# Antibody Fv variants against a nuclear transport factor 2 family protein

Target, a bacterial nuclear transport factor 2 family protein: MQTTRDLTAIGETVHTYFEGMHLGDTARLRQAFHPQAFLFGYFNDAFCHDSLDAWMREVESTPKPAENGEPFDMRIVATDVTGRVATVKVAALYLGLRFTDYLTLAQFGERWQIVNKAYHHD

Starting Fv, with heavy (H:) and light (L:) chains each numbered sequentially: VH: QVQLVQSGAEVKKPGASVKVSCKASGYTFTYHYMHWVRQAPGQGLEWMGRIAPVNGKTKYAPRLQDRVTMTRDTSTSTVYMELSSLRSEDTAVYYCARDLYFSGLDYWGQGTTVTVSS VL: DVVMTQSPLSLPVTLGQPASISCKSSQSVDPGDSFSAPHWFQQRPGQSPRRLIYKVSNRASGVPDRFSGSGSGTDFTLKISRVEAEDVGVYYCMQRHDYAFTFGQGTRLEIK

A model of the two together, with the target as the first chain:
Amino acid sequence: MQTTRDLTAIGETVHTYFEGMHLGDTARLRQAFHPQAFLFGYFNDAFCHDSLDAWMREVESTPKPAENGEPFDMRIVATDVTGRVATVKVAALYLGLRFTDYLTLAQFGERWQIVNKAYHHD
Amino acid sequence: QVQLVQSGAEVKKPGASVKVSCKASGYTFTYHYMHWVRQAPGQGLEWMGRIAPVNGKTKYAPRLQDRVTMTRDTSTSTVYMELSSLRSEDTAVYYCARDLYFSGLDYWGQGTTVTVSS
Amino acid sequence: DVVMTQSPLSLPVTLGQPASISCKSSQSVDPGDSFSAPHWFQQRPGQSPRRLIYKVSNRASGVPDRFSGSGSGTDFTLKISRVEAEDVGVYYCMQRHDYAFTFGQGTRLEIK
């Protein structure tokens, strides 16, 4: 019962993240992410490290996949929940690139929010 | 492979307009913003503005916003930069350059020389 | 309004010797903001600019490892460990702020 509720809530947060990415919608992304979240990853072989606020500014100045006519192709590959923390592996098409994301989530009250994203693209 | 091929050199009189084209190939045209950068003889690089090819939305350098217009044609994968009310100080090489999101301007056109003289 | 200030503006160098070019931004780059990190471009005589270093320290494809970038805050540096004849040209730093780019004035590298 509680594990099923947790998986449902985590899934809703990650789906909000997918929509935020596809639409370039910073309001949805801020709903999915904790305000103190950080992003780390590799883009074009360069290591990137950004606060949520820095990333939101970049999203606002980057082309939006939905406006490009890019298909929505983002899915959960795996979810692992322990107590009030979880990891989620994501496969996502974003701006023509195939990303793998590793999301770390934590529970705050009844809400689950992403506290870290680590990413790499093919 | 990515290529940006620009239209040929132009000679204009003061007060005229010039329209420079930049044809893109080797990538999905609408996925990347396109920037225009100019360089007067012996001078540095000056950012002029950018266009979003997917919807045609533009942002211009404040110094040029009253005289510059950028457009695109998605059917030919071509961006255009038009500069009106030309002055002698608009003599420059004009470059288009592709935005690689977080990694700067990765591909540049060959440049188009615009000469403004009486 | 972000201003990028390069020094020196003219840099004569003996072949085989190191070169160093400074770029100072009027706005500090936060460690948690890699998206505004500056880039470096090389323009050889008669050619279009080419991307040399992106996000402070990452070499673009095809750029020799004698080129390196470093820096943080407001101060960024491009180094060439051993200058070769093909390195003659003008070097620009560039920073993105929102939708706009700002270039430094350029540093002209010449062989003595």
């Amino acid at each position: 019962m509680q594990t099923t509720r947790d998986l449902t809530a985590i899934g809703e947060t990650v789906h909000t993240y997918f929509e935020g990415m596809h639409l370039g919608d910073t309001a949805r992304l801020r709903q999915a992410f904790h305000p103190q979240a950080f992003l780390f990853g590799y883009f074009n072989d360069a290591f990137c490290h950004d606060s949520l606020d820095a990333w939101m500014r970049e999203v606002e100045s980057t082309p939006k996949p939905a406006e490009n006519g890019e298909p929505f192709d983002m899915r959960i590959v795996a979810t692992d929940v322990t107590g009030r923390v979880a990891t989620v592996k994501v496969a996502a098409l974003y701006l023509g690139l195939r990303f793998t994301d590793y999301l770390t989530l934590a529970q705050f009250g009844e809400r689950w929010q992403i506290v870290n994203k680590a990413y790499h693209h093919d | 492979q990515v290529q940006l091929v620009q239209s040929g050199a132009e000679v204009k009189k003061p007060g005229a307009s010039v329209k420079v084209s930049c044809k893109a190939s080797g990538y999905t045209f609408t996925y990347h913003y396109m920037h225009w950068v100019r360089q007067a003889p012996g001078q540095g690089l000056e950012w002029m503005g950018r266009i979003a090819p997917v919807n045609g939305k533009t942002k211009y350098a404040p110094r040029l916003q009253d005289r510059v217009t950028m457009t695109r044609d998605t059917s030919t994968s071509t961006v255009y930069m038009e500069l009106s009310s030309l002055r002698s100080e608009d003599t420059a090489v004009y470059y288009c350059a592709r935005d690689l999101y977080f990694s700067g301007l990765d591909y540049w056109g060959q440049g188009t020389t615009v000469t403004v003289s009486s | 309004d972000v201003v990028m200030t390069q020094s020196p503006l003219s840099l004569p160098v003996t072949l085989g010797q190191p070169a160093s070019i400074s770029c100072k931004s009027s706005q500090s780059v936060d460690p948690g903001d890699s998206f505004s990190a500056p880039h470096w471009f090389q323009q050889r005589p008669g050619q279009s600019p080419r991307r040399l270093i992106y996000k402070v320290s990452n070499r673009a494809s095809g750029v020799p490892d004698r080129f390196s970038g470093s820096g943080s805050g407001t101060d960024f540096t491009l180094k060439i460990s051993r200058v070769e004849a093909e390195d003659v040209g003008v070097y620009y730093c560039m920073q993105r702020h929102d939708y706009a780019f700002t270039f430094g004035q350029g540093t002209r590298l010449e062989i003595k």

All structures and binding effects here were computed, and none should be taken as an experimental result.

## Design 1: L:S34F

L:Ser34, in CDR-L1, hydrogen-bonded to target Asp50 and the backbone of His49. L:S34F was predicted to weaken binding greatly. No reliable complex emerged, so the new contacts were unknown. Losing the hydroxyl and crowding a polar site with a ring could both have contributed. The starting Fv remained the working design.

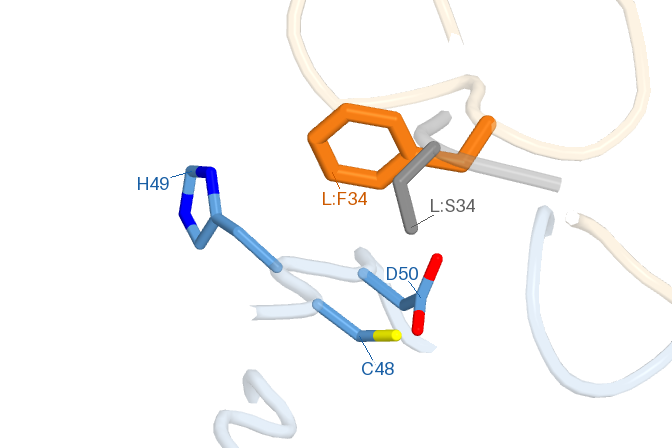
L:S34F beside target Cys48, His49 and Asp50, with the old side chain gray, the new one orange and target residues blue. These views use one predicted model apiece and draw its polar contacts as dashes; a bond that most other predictions lack is treated as absent in the text.

## Design 2: L:N58I

L:Asn58, in CDR-L2, rested against target Ala46. With L:N58I, the Fv was expected to bind far less strongly, and the mutation was dropped. Its placement on the target was uncertain, although a branched, nonpolar side chain may have been a poor substitute for the compact amide.

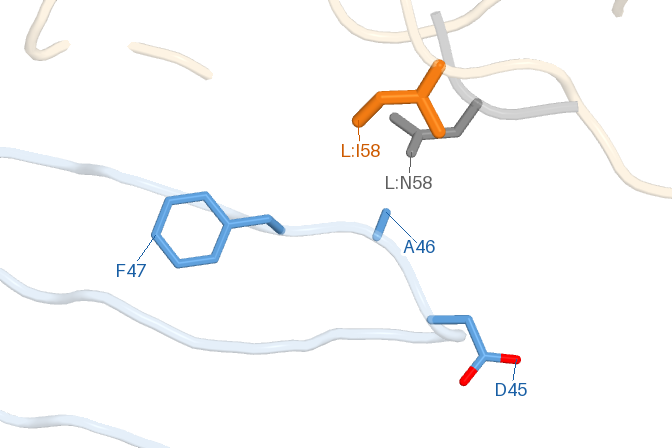
L:N58I with target Asp45, Ala46 and Phe47.

## Design 3: H:Y101M

H:Tyr101, in CDR-H3, contacted target Phe43, Thr62, Pro63 and Leu95. The prediction for H:Y101M was roughly affinity-neutral, leaving the working design as it was. Methionine kept only Thr62, H:Phe102 lost target Glu58, and the H:Thr30 backbone gained a hydrogen bond to target Asn68. The tyrosine ring thus seemed dispensable.

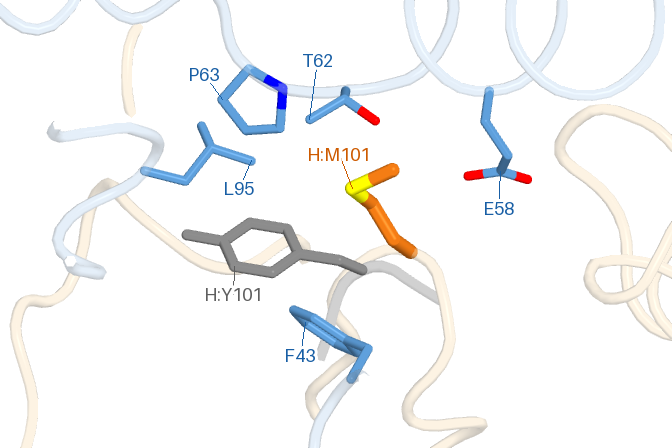
H:Y101M among target Phe43, Glu58, Thr62, Pro63 and Leu95.

## Design 4: L:N58H

L:N58H replaced the asparagine lying against target Ala46. It sharply weakened predicted binding and was set aside, with no dependable structure to inspect. Since polar histidine fared as poorly as isoleucine, the position probably depended on asparagine's size or shape more than on polarity alone.

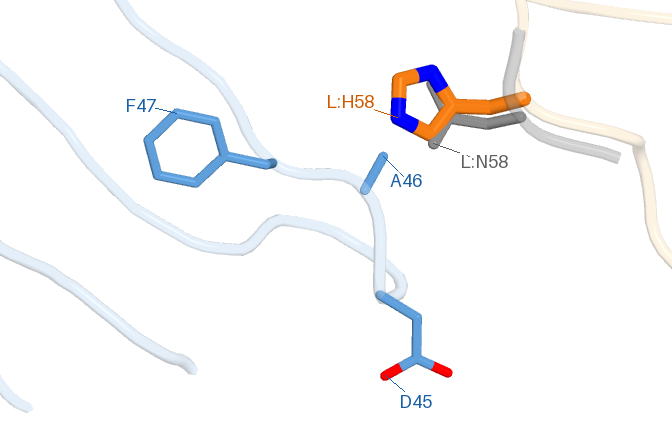
L:N58H near target Asp45, Ala46 and Phe47.

## Design 5: H:Y101R

H:Y101R put a positive charge where tyrosine had touched target Phe43, Thr62, Pro63 and Leu95. So mutated, the Fv was predicted to bind more strongly, and it became the working design. Arginine retained only Leu95, while H:Leu100 gained packing against target Phe43 and H:Asn55 against target Glu67. Attraction to the acidic surface around target Glu58 was a plausible reason, though this model showed no salt bridge from the new arginine.

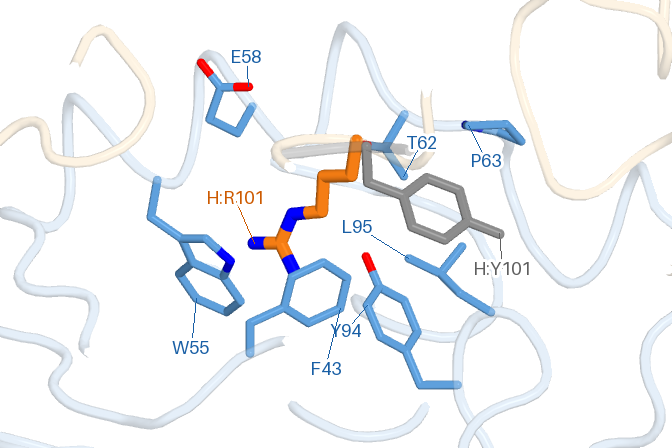
H:Y101R with target Phe43, Glu58, Thr62, Pro63 and Leu95.

## Design 6: L:Y54R

Framework residue L:Tyr54 leaned on target Ala46 and hydrogen-bonded to the Asn44 backbone. L:Y54R was computed to be affinity-reducing and was not kept. Arginine bonded to the backbones of target Phe43 and Asn44 and packed against Asn44 instead of Ala46, while L:Lys55 gained contact with target Cys48. These additions apparently could not replace the ring's fit against Ala46.

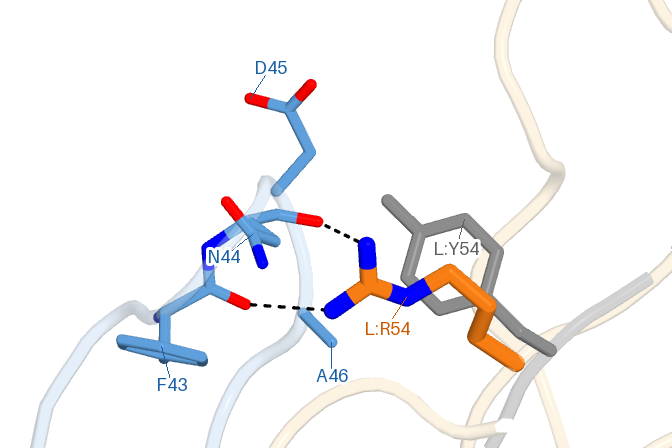
L:Y54R alongside target Phe43, Asn44, Asp45 and Ala46.

## Design 7: L:D33E

L:Asp33, in CDR-L1, formed a salt bridge with target Arg57, touched Ala54 and sat near the like-charged Asp50. L:D33E weakened modelled binding and was discarded. Glutamate preserved the Arg57 and Ala54 contacts and avoided Asp50, but L:Phe35 lost its packing against target Asp50 and L:Tyr99 against target Ser61. The longer side chain may have unsettled its surroundings enough to outweigh any relief of repulsion.

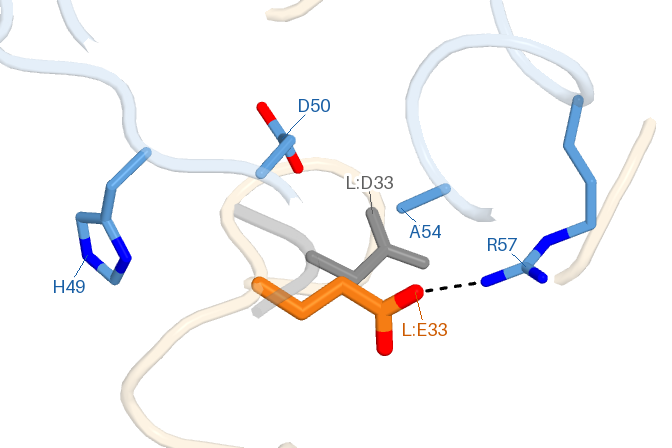
L:D33E with target His49, Asp50, Ala54 and Arg57.

## Design 8: H:N55H

H:Asn55, in CDR-H2, both touched and hydrogen-bonded to target Glu67. Carrying H:N55H, the Fv was expected to bind less strongly, so asparagine stayed. Histidine still touched Glu67 but lacked the hydrogen bond, a likely cause. Elsewhere, L:Phe35 gained target Ala54 and Trp55, while H:Val54, L:Pro31 and L:Tyr99 lost contacts with target Glu67, His49 and Ser61, respectively.

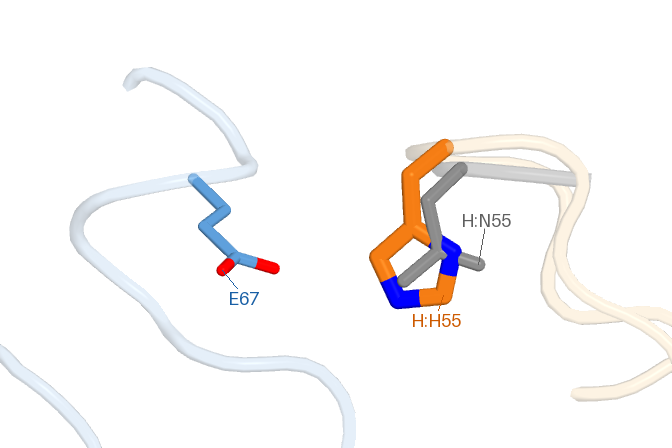
H:N55H next to target Glu67.

## Design 9: H:Y33N

In the working design, H:Tyr33 of CDR-H1 hydrogen-bonded to the backbone of target Ser61 and lay against Pro63. H:Y33N was predicted to be affinity-enhancing and was carried forward. Asparagine made the same contacts. The L:Gly32 backbone gained a hydrogen bond to target Ser51 and L:Phe35 met target Ala54 and Trp55, although H:Leu100 left target Phe43. The smaller residue perhaps let CDR-L1 seat better, since the local contacts did not explain the gain.

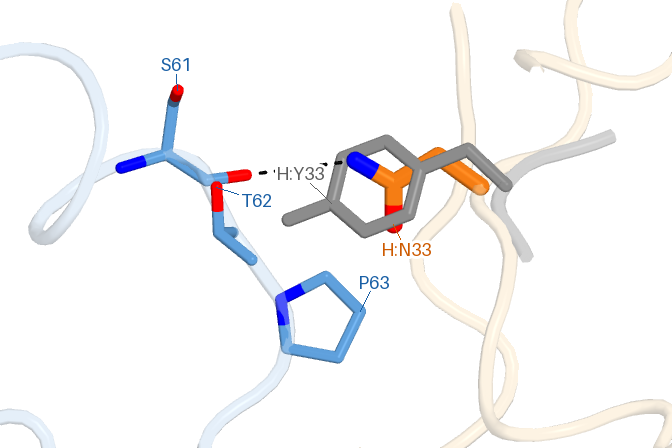
H:Y33N beside target Ser61, Thr62 and Pro63.

## Design 10: H:H32Y

H:His32, in CDR-H1, only grazed target Pro63. H:H32Y left predicted binding essentially unchanged and was not adopted. Tyrosine was just as peripheral, which probably explained the tolerance. H:Arg101 gained contact with target Glu58, while hydrogen bonds from L:Gly32 to target Ser51 and from L:Ser34 to target His49 were lost.

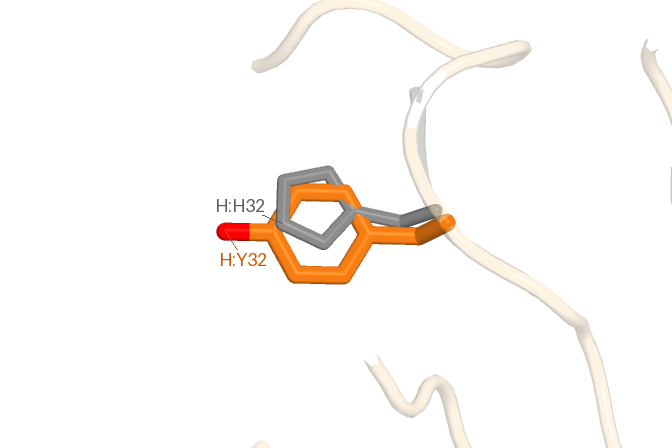
H:H32Y, with no target residue near enough to be drawn.

## Design 11: L:F35Y

L:Phe35, in CDR-L1, nestled against target Asp50, Ala54, Trp55 and Glu58, with its backbone hydrogen-bonded to Asp50. After L:F35Y, the Fv was expected to bind about as strongly, and the working design kept phenylalanine. Tyrosine reproduced the packing without the backbone bond, suggesting that the shared ring did the work and the hydroxyl added little.

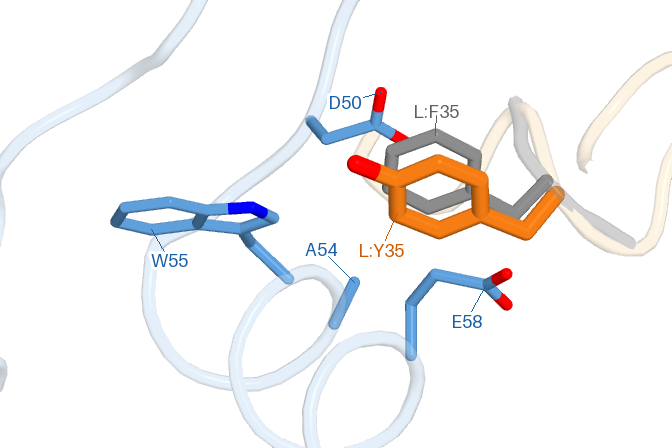
L:F35Y among target Asp50, Ala54, Trp55 and Glu58.

## Design 12: H:R101F

H:Arg101 now lay against target Phe43 and Leu95 and hydrogen-bonded to the Leu95 backbone. The computed effect of H:R101F was affinity-reducing, and arginine was retained. Phenylalanine touched target Phe43, Glu58, Thr62, Tyr94 and Leu95 without that bond, and L:Ser34 lost packing against target His49. Broader contact seemed worth less here than arginine's charge and hydrogen-bonding ability.

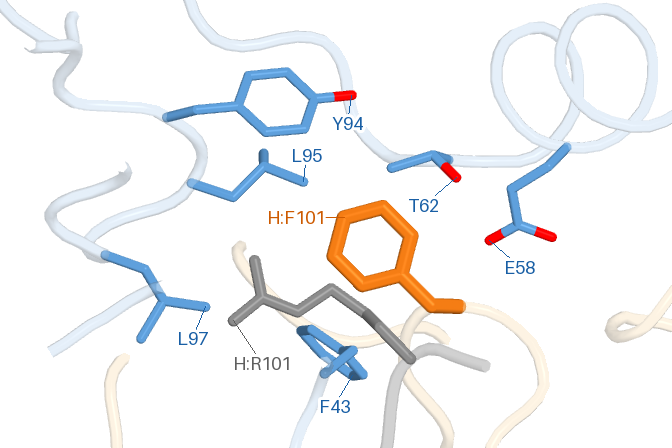
H:R101F with target Phe43, Glu58, Thr62, Tyr94 and Leu95.

## Design 13: H:A52I

H:Ala52, in CDR-H2, made no consistent contact with the target. H:A52I strengthened predicted binding and joined the working design. Isoleucine reached target Ser61 and Pro63, probably filling space that alanine had left empty. Target Glu58 also switched its salt bridge from L:Arg96 to H:Arg101, which now packed against it, so part of the benefit may have been indirect.

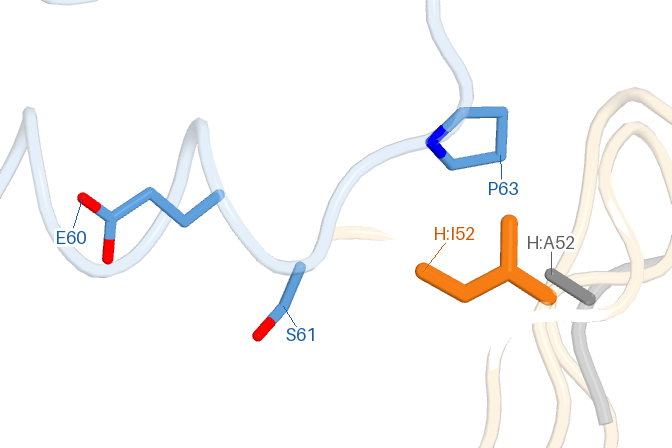
H:A52I near target Glu60, Ser61 and Pro63.

## Design 14: H:R101M

H:Arg101 contacted target Phe43 and Leu95 and paired with Glu58. With H:R101M, the Fv was predicted to bind less strongly, and the working design stood. Methionine touched Phe43 and Glu58 but not Leu95, and the salt bridge returned to L:Arg96. H:Asn33 lost target Pro63, and L:Ser34 lost a backbone bond to target His49. Methionine had earlier matched tyrosine, so the simplest inference was that arginine's charge set it apart from the neutral residues tried.

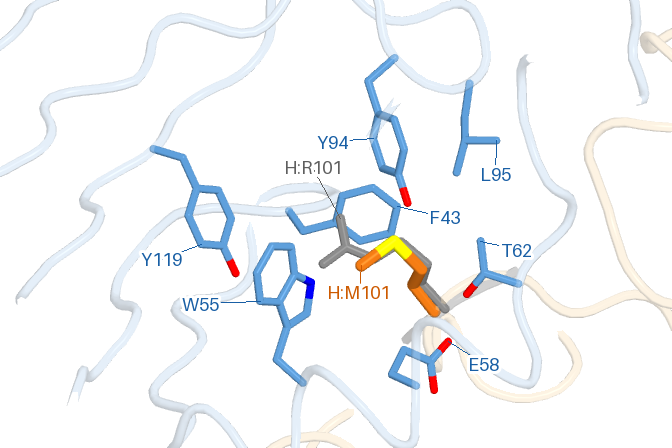
H:R101M among target Phe43, Trp55, Glu58, Thr62 and Leu95.

## The best design and what the predictions favored

The best design carried H:Y33N/H:A52I/H:Y101R and was predicted to bind far more strongly than the starting Fv.

Final sequence: VH: QVQLVQSGAEVKKPGASVKVSCKASGYTFTYHNMHWVRQAPGQGLEWMGRIIPVNGKTKYAPRLQDRVTMTRDTSTSTVYMELSSLRSEDTAVYYCARDLRFSGLDYWGQGTTVTVSS VL: DVVMTQSPLSLPVTLGQPASISCKSSQSVDPGDSFSAPHWFQQRPGQSPRRLIYKVSNRASGVPDRFSGSGSGTDFTLKISRVEAEDVGVYYCMQRHDYAFTFGQGTRLEIK

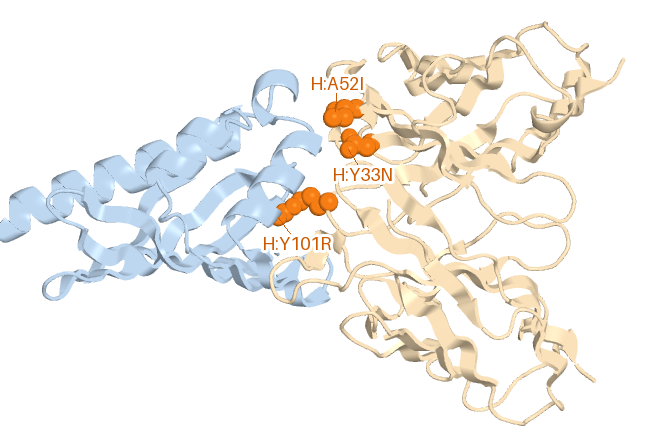
The whole final complex, with the target pale blue, the binder pale orange and side chains that differ from the start as orange spheres.

On the heavy chain, the predictions favored arginine at H:101, where it could lie against target Phe43 and Leu95 while pairing with Glu58. Facing target Ser61 and Pro63, they preferred a compact hydrogen-bonding residue at H:33 and a hydrophobic side chain larger than alanine at H:52. Asparagine suited H:55, opposite target Glu67. H:Tyr31, H:Val54 and H:Leu100 also lined the interface but were never varied.

On the light chain, the predictions favored keeping a small hydroxyl residue at L:34 for target His49 and Asp50, aspartate at L:33 for target Arg57, and L:Tyr54 and L:Asn58 against target Ala46. Either phenylalanine or tyrosine served at L:35.

The changes to avoid most were phenylalanine at L:34 and isoleucine or histidine at L:58, despite the modest contact at the latter position. Smaller predicted penalties came with glutamate at L:33, arginine at L:54, histidine at H:55 and the neutral residues tried at H:101, even one that touched more of the target.